Client: What surface of the target does this binder cover?

Consultant: The target is a protein-tyrosine-phosphatase from Pseudomonadota. The 72-residue minibinder covers a patch of loops and helices displaying two tryptophans, a tyrosine and a leucine among polar neighbours. All structures and binding outcomes here are computed, not measured.

Client: The target sequence is: MTIHLLFVCLGNICRSPMAEFLMREKIKQAGLETVIKTSSAGTSGWHDGEDMHCGTADILDQCHIDSTGFRSKKVQRQHWQEFDYIIAMDNSNLQDLERLFGHHPDKLFKITELCPDLGYDHIPDPWYSKDFNQTYQLLNPCCDALLARLREKHHL

The starting binder, our first baseline, is: MKELKREIEDLMFRVYRKYGIVNHEEHKRFFSEKFGYSDEEFDEVMMLMSRPDDPNALEKLRRLKELLEKNV

In silico complex, binder last:
């Protein structure tokens, strides 16, 4: 049994690739890399086929996380059946996903819902601020909470 | 085309800072209210920024550059 996670933001170059690779590293460190798999996609498709933003790549390099081979892609209808959890970065992402897949809060939710004490109800888009350190500081505890939730729910 | 896209990205960031644009909805609203873009036109120009050279893209991107220049 393998659990498939899809992280989703607007362009799939800043937030969702950072989440994908941060979570993948946490899964590996927990010894769960054959049980939980990660991917990411964007709601817009603007950057399809592109590498992640250099700001995200720089953060991952500082964490010593290899992201070689990443390519941006757009979320598609078949992803509903391919992924067990589809995890949005903000309300706009969630609304777009709900338009595509319907309302299913156990499978389709905003990552910040897992960290109510975070002080943020979404992951701000660093495309506009250029603050990739903030993105990391918010995503890192959210990914910890996600891993803990998956371990509890799936008895890992 | 790379130079034109770089100029547009720089201008867009300057506009974001000047008008306090921090998310996609505010960005789209600004283009609609200031430039008269429909949602489809906004999506199209954002996609054209990522595409390889396309002769049809050049006129639209030059127009976008002019609109941005008037608002920095």
């Amino acid at each position: 049994m393998t659990i498939h996670l899809l992280f989703v933001c607007l362009g799939n170059i800043c937030r969702s690739p950072m989440a994908e690779f941060l979570m993948r590293e946490k899964i590996k460190q927990a010894g769960l890399e054959t049980v939980i798999k990660t991917s990411s996609a964007g709601t817009s498709g603007w950057h399809d086929g592109e590498d992640m933003h250099c700001g995200t790549a720089d953060i991952l390099d500082q964490c010593h996380i290899d992201s070689t081979g990443f390519r941006s892609k757009k979320v598609q209808r078949q992803h509903w059946q391919e992924f067990d959890y589809i995890i949005a970065m903000d309300n706009s992402n969630l609304q777009d996903l709900e338009r595509l897949f319907g309302h299913h809060p156990d499978k389709l939710f905003k990552i910040t819902e897992l960290c109510p004490d975070l002080g943020y109800d979404h992951i701000p888009d660093p495309w506009y601020s250029k603050d990739f350190n903030q993105t990391y500081q918010l995503l890192n505890p959210c990914c910890d909470a996600l891993l803990a939730r998956l371990r509890e729910k799936h008895h890992l | 085309m790379k130079e034109l896209k770089r100029e547009i990205e720089d201008l867009m960031f300057r506009v974001y800072r000047k008008y306090g644009i921090v998310n996609h909805e505010e960005h789209k609203r600004f283009f609609s209210e200031k430039f008269g873009y429909s949602d489809e036109e906004f999506d199209e120009v954002m996609m054209l920024m990522s595409r390889p050279d396309d002769p049809n893209a050049l006129e639209k991107l030059r127009r976008l550059k002019e609109l941005l220049e008037k608002n920095v």

How do they meet?

Consultant: On binder helix 1, F13 lies against target K130, while Y16 hydrogen-bonds to target W127 and touches Y128. Binder I21, in a loop, also meets target Y128. On helix 2, H24 contacts target L10 and H27 hydrogen-bonds to target Y128. On helix 3, F42, D43, M46 and M47 surround target W46, and S50 hydrogen-bonds to that tryptophan's backbone and to target H47.

Client: For round one, is S50T something I'd regret ordering?

Consultant: Probably; predicted binding gets worse. Threonine keeps the bond to the target's W46 backbone, but loses the one to H47 and instead presses against target H47 and E50. Its extra methyl group may crowd this loop.

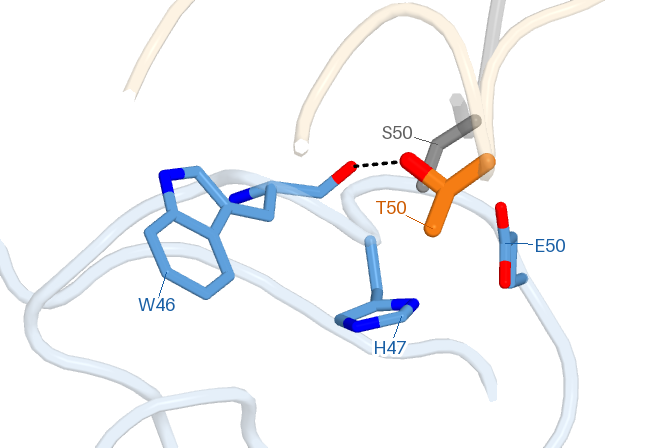
S50T beside target W46, H47 and E50, with the old side chain gray, the new one orange and target residues blue. Only one of the repeated predictions is pictured each time, with dashes for its possible hydrogen bonds; only those that persist from model to model count as bonds in the text.

Client: Does E25P with S50V outperform the baseline?

Consultant: No, it is predicted to underperform badly. Valine touches target H47 but makes neither of serine's hydrogen bonds. Proline, like the glutamate before it, only grazes target S92, and binder F13 gains a contact with target S129. Either a branched residue at 50 or a proline straining helix 2 could be responsible.

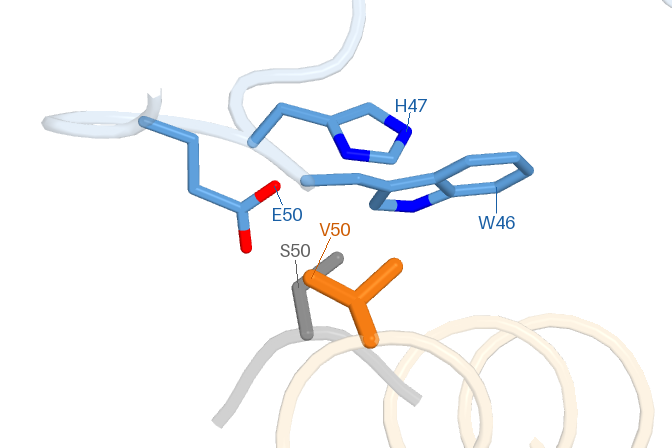
S50V beside target W46, H47 and E50.

Client: Gain, loss or no change from E25Q with M46L?

Consultant: A predicted loss. Glutamine gives up the faint contact with target S92. Leucine still meets target W46, but binder F42 and M47 no longer do. Flexible methionine may let that cluster settle around the ring better, though this round doesn't separate the mutations.

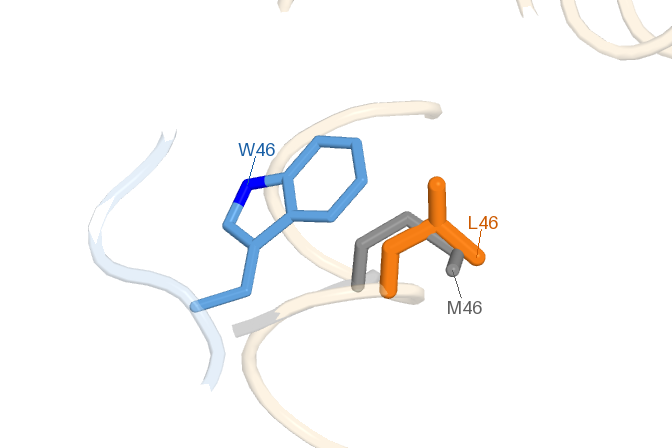
Binder mutation M46L beside target W46.

Client: Does M47K give better affinity than the baseline has?

Consultant: No, predicted affinity is about equal, so it isn't kept. Lysine rests against target W46 as methionine does, presumably using the hydrocarbon part of its side chain.

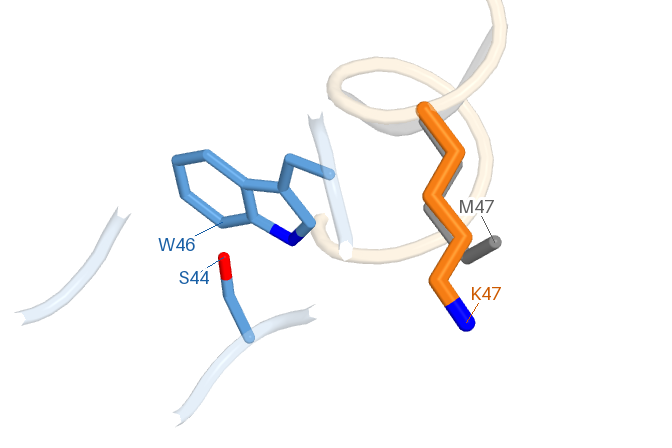
M47K beside target S44 and W46.

Client: Does F13V with S50H weaken or strengthen the association?

Consultant: It weakens the modelled association. Histidine touches target W46 and hydrogen-bonds to target H47 and E50, but loses the backbone bond. Valine at 13 hardly reaches target K130, which the phenylalanine ring lies against. Lost packing there or added bulk at 50 may outweigh the new contacts.

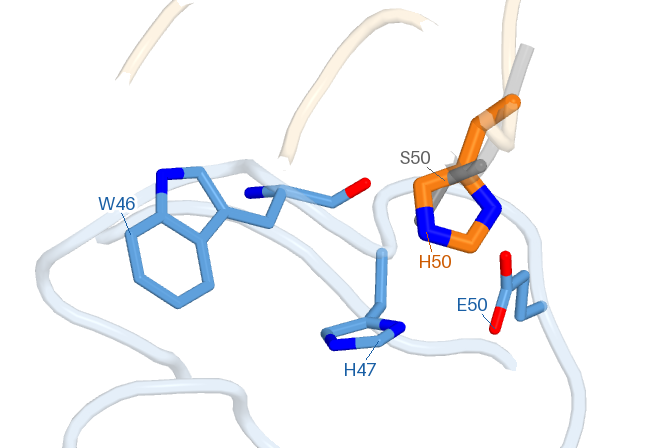
S50H beside target W46, H47 and E50.

Client: What is the expected outcome of Y16R with M47E?

Consultant: Probably greatly diminished binding. The binder has no reliable placement, so its new contacts can't be described. Removing the tyrosine that lies against target W127 and Y128 is a plausible cause, but the new negative charge near target W46 could contribute.

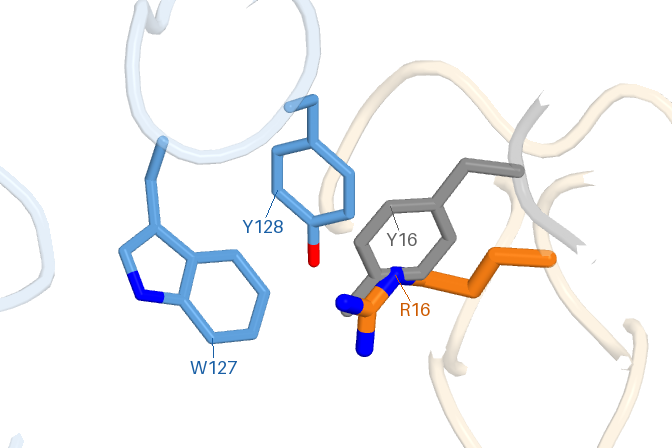
Y16R with target W127 and Y128.

Client: Would I regret ordering N23L?

Consultant: Probably; computed binding gets worse. This binder loop asparagine only brushes target Y128, and leucine brushes both H122 and Y128. Such faint contacts don't explain the loss.

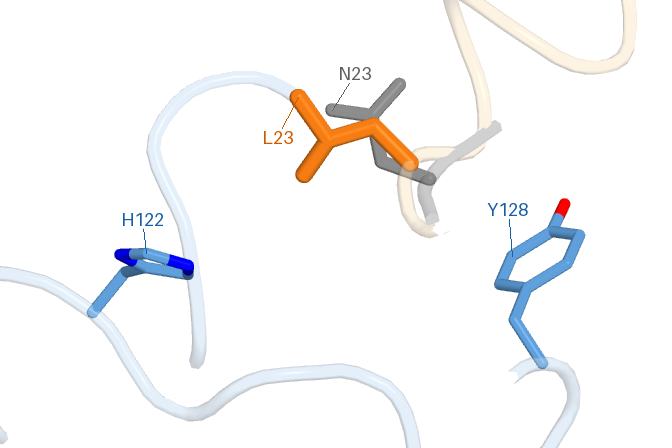
N23L beside target H122 and Y128.

Client: Does R14Q with M47G outperform the baseline?

Consultant: Yes, it is predicted to outperform, and both mutations enter the baseline. Neither residue at binder position 14 holds a lasting target contact, and glycine gives up most of methionine's contact with target W46. Meanwhile, binder E9 comes to rest against target W127. The binder may seat itself a little differently, but neither mutation can take the credit alone.

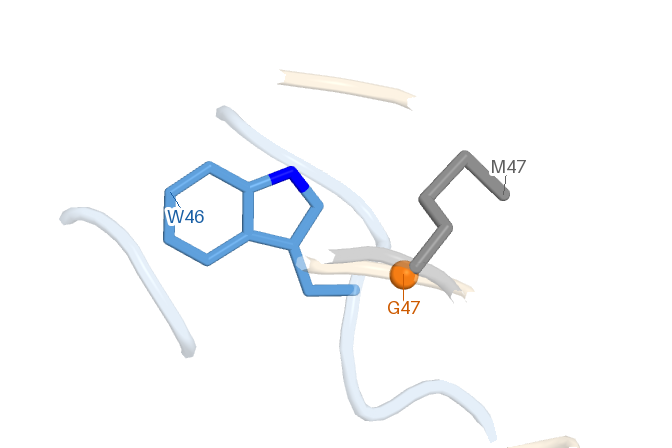
M47G beside target W46.

Client: On that new baseline, gain, loss or no change from H27L?

Consultant: A large predicted loss. Leucine still touches target Y128 but cannot hydrogen-bond to it. Binder E9 also loses target W127, and binder D43 loses its bond to target W46, suggesting that the histidine helps position the wider interface.

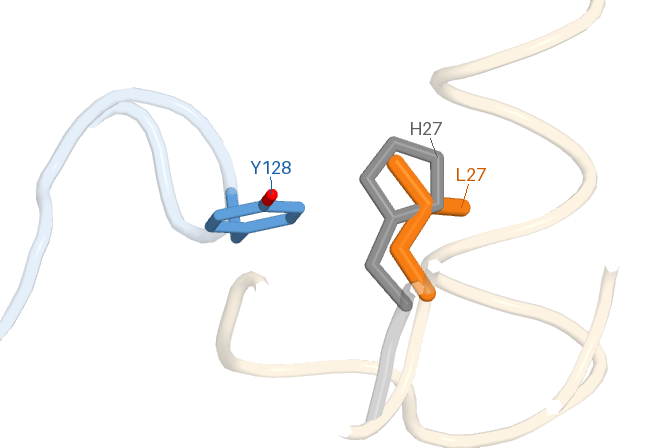
H27L beside target Y128.

Client: Does H24D with G47T give better affinity?

Consultant: No, poorer predicted affinity. In this baseline, binder H24 contacts both target L10 and W46. Aspartate keeps L10 and hydrogen-bonds to target S92 and, through backbone, to Y128, but it leaves W46 and sits near target D90. Repulsion between the two acids may outweigh the added bonds. Threonine at 47, like glycine, only skims target W46.

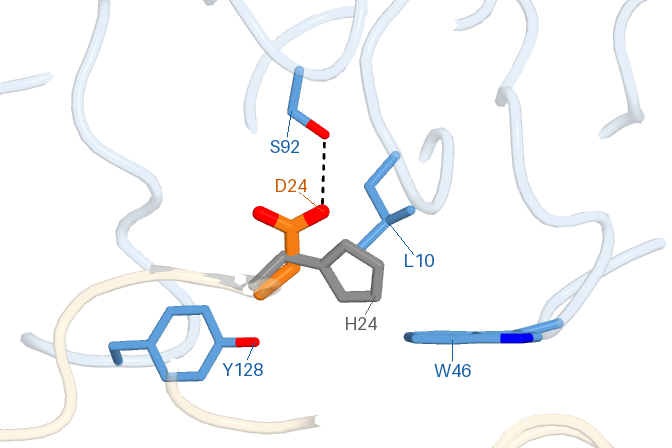
H24D among target L10, W46, S92 and Y128.

Client: Does H27F weaken or strengthen the association?

Consultant: It sharply weakens the predicted association, leaving no trustworthy bound arrangement. Phenylalanine offers a ring but lacks histidine's hydrogen-bonding nitrogens. Together with the leucine result, that suggests target Y128 needs a polar partner here.

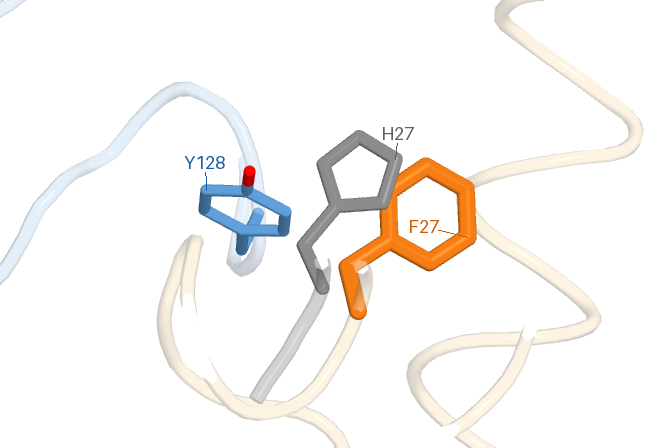
H27F with target Y128.

Client: What should I expect from H24Y with G47E?

Consultant: Diminished binding is expected. Tyrosine touches target L10 and W46 just as histidine does, and glutamate adds packing against target G45 and W46. However, binder S50 loses a hydrogen bond it makes to target E50 in this baseline. Either larger side chain might nudge the binder out of position.

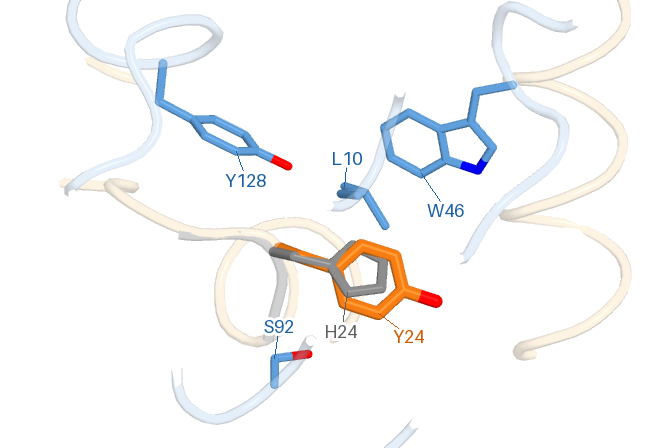
H24Y among target L10, W46, S92 and Y128.

Client: Is E9S with D43W an order I'd regret?

Consultant: Probably; predicted binding gets much worse. Tryptophan spreads over target L10, S44 and W46, but sacrifices aspartate's hydrogen bond to W46. Serine at 9 doesn't reach target W127, binder Y16 stops packing against that ring, and binder S50 loses its bond to target E50. The added hydrophobic contact apparently can't repay losses at both target tryptophans.

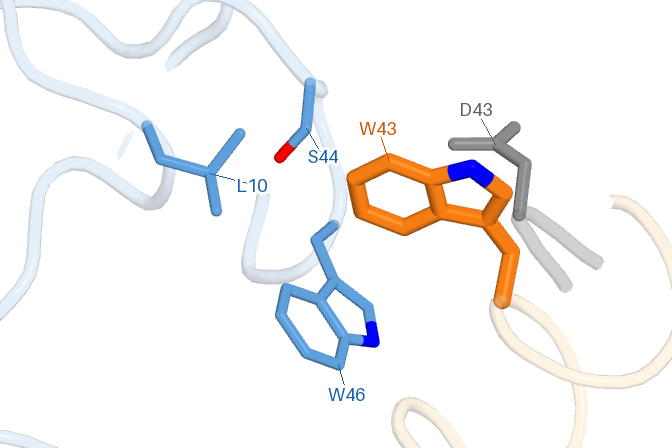
D43W beside target L10, S44 and W46.

Client: Does E9F outperform the baseline?

Consultant: No, it underperforms by a wide margin in the predictions. Glutamate lies along target W127, whereas the phenylalanine variant can't be placed with confidence. A rigid ring may not fit where a flexible, charged chain does, but there are no dependable contacts to confirm that.

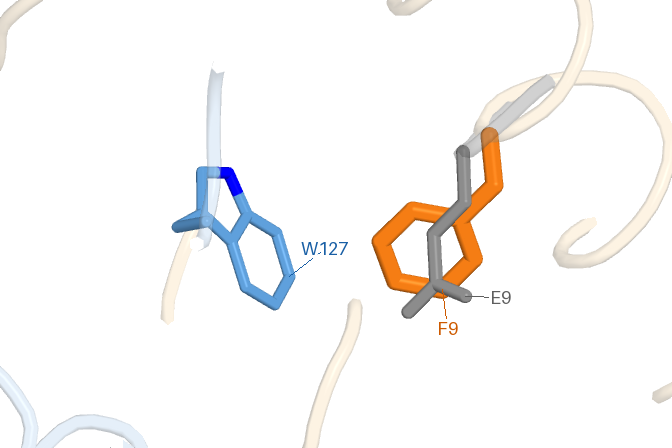
E9F with target W127.

Client: Gain, loss or no change from M46K with S50N?

Consultant: A large computed loss, although the contacts mostly survive. Asparagine keeps serine's bonds to the target's W46 backbone, H47 and E50, and adds packing against E50. Lysine still meets target W46. The cost may come from partly burying a charge beside that ring, from extra bulk at binder position 50, or both.

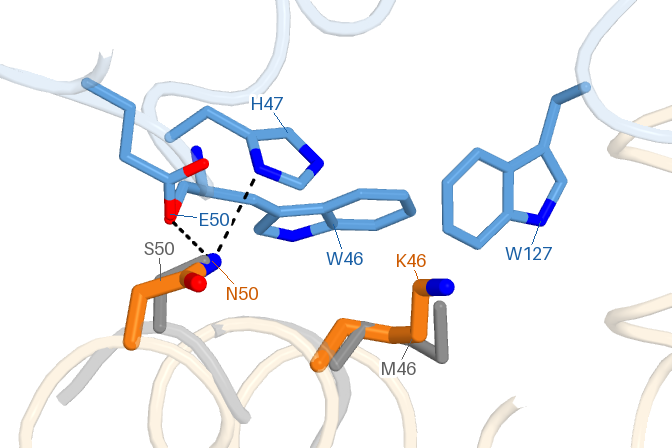
S50N and M46K with target W46, H47, E50 and W127.

Client: Does R51S give the binder better affinity?

Consultant: No, far poorer predicted affinity. This arginine, in the loop after binder helix 3, has only glancing contact with target G45 and W46, and serine has none that persists. That small difference doesn't account for so large a drop.

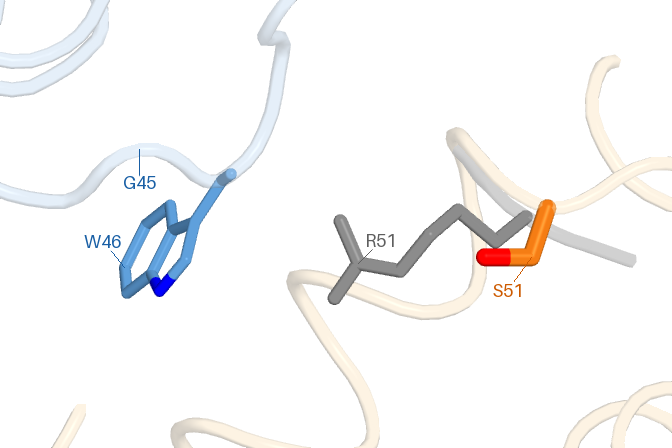
R51S near target G45 and W46.

Client: Does H24V weaken or strengthen the association?

Consultant: It strengthens the modelled association and joins the baseline. Valine keeps the contact with target L10 and lets go of W46, while neighbouring binder E25 gains a hydrogen bond to target S92. A compact hydrophobic side chain plausibly suits the leucine and lets helix 2 settle closer.

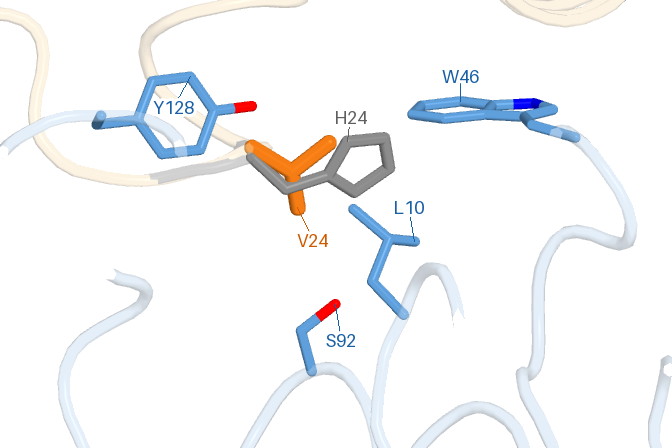
H24V among target L10, W46, S92 and Y128.

Client: What is the expected outcome of M49L with S50A?

Consultant: Binding is expected to be about unchanged, so the baseline stays. Neither residue at binder position 49 engages the target. Alanine trades serine's bonds to the target's W46 backbone and E50 for packing against W46 and H47, while binder D43 and R51 gain backbone-mediated bonds with target W46. Small size may therefore matter more at 50 than the hydroxyl does.

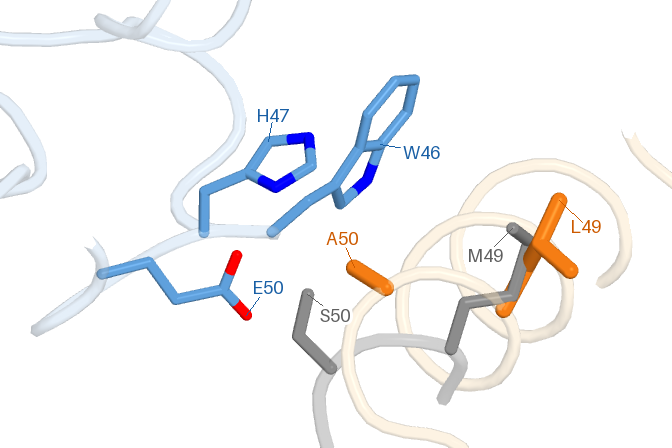
S50A and M49L with target W46, H47 and E50.

Client: Which design comes out best overall?

Consultant: The one carrying R14Q, H24V and M47G. It is predicted to bind better than the start, with a confidently modelled interface that also includes a salt bridge from binder K5 to target E50.

Its sequence is: MKELKREIEDLMFQVYRKYGIVNVEEHKRFFSEKFGYSDEEFDEVMGLMSRPDDPNALEKLRRLKELLEKNV

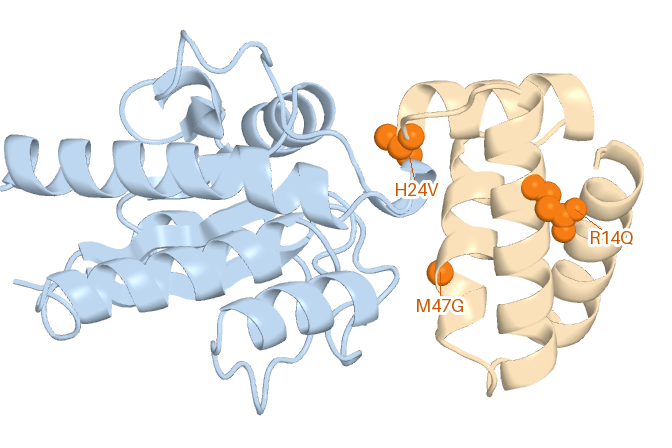
The whole final complex, with the target pale blue, the binder pale orange and side chains that differ from the start as orange spheres.

Client: So what does this target want from a binder?

Consultant: The predictions favor a mix of packing and hydrogen bonds around its aromatic residues. At target W127 and Y128, that means histidine at binder position 27, where both nonpolar replacements do badly, and glutamate at 9 over phenylalanine. Tyrosine at 16 and phenylalanine at 13 look worth keeping, though that evidence comes from paired mutations. Against target L10, compact, hydrophobic valine is favored at binder position 24.

Around target W46, the favored arrangement keeps binder F42 and M46 for packing, D43 for its hydrogen bond, and a small residue at 50, serine or perhaps alanine. Binder position 47 needs little contact, with glycine doing well alongside R14Q. The binder's loop residues N23 and R51 are best retained, although their contacts don't show why.

The predictions disfavor branching or bulk at 50 and, less certainly, lysine or leucine at 46, tryptophan at 43, and aspartate or tyrosine at 24. Here they tend to reward a close fit over extra contacts from larger side chains.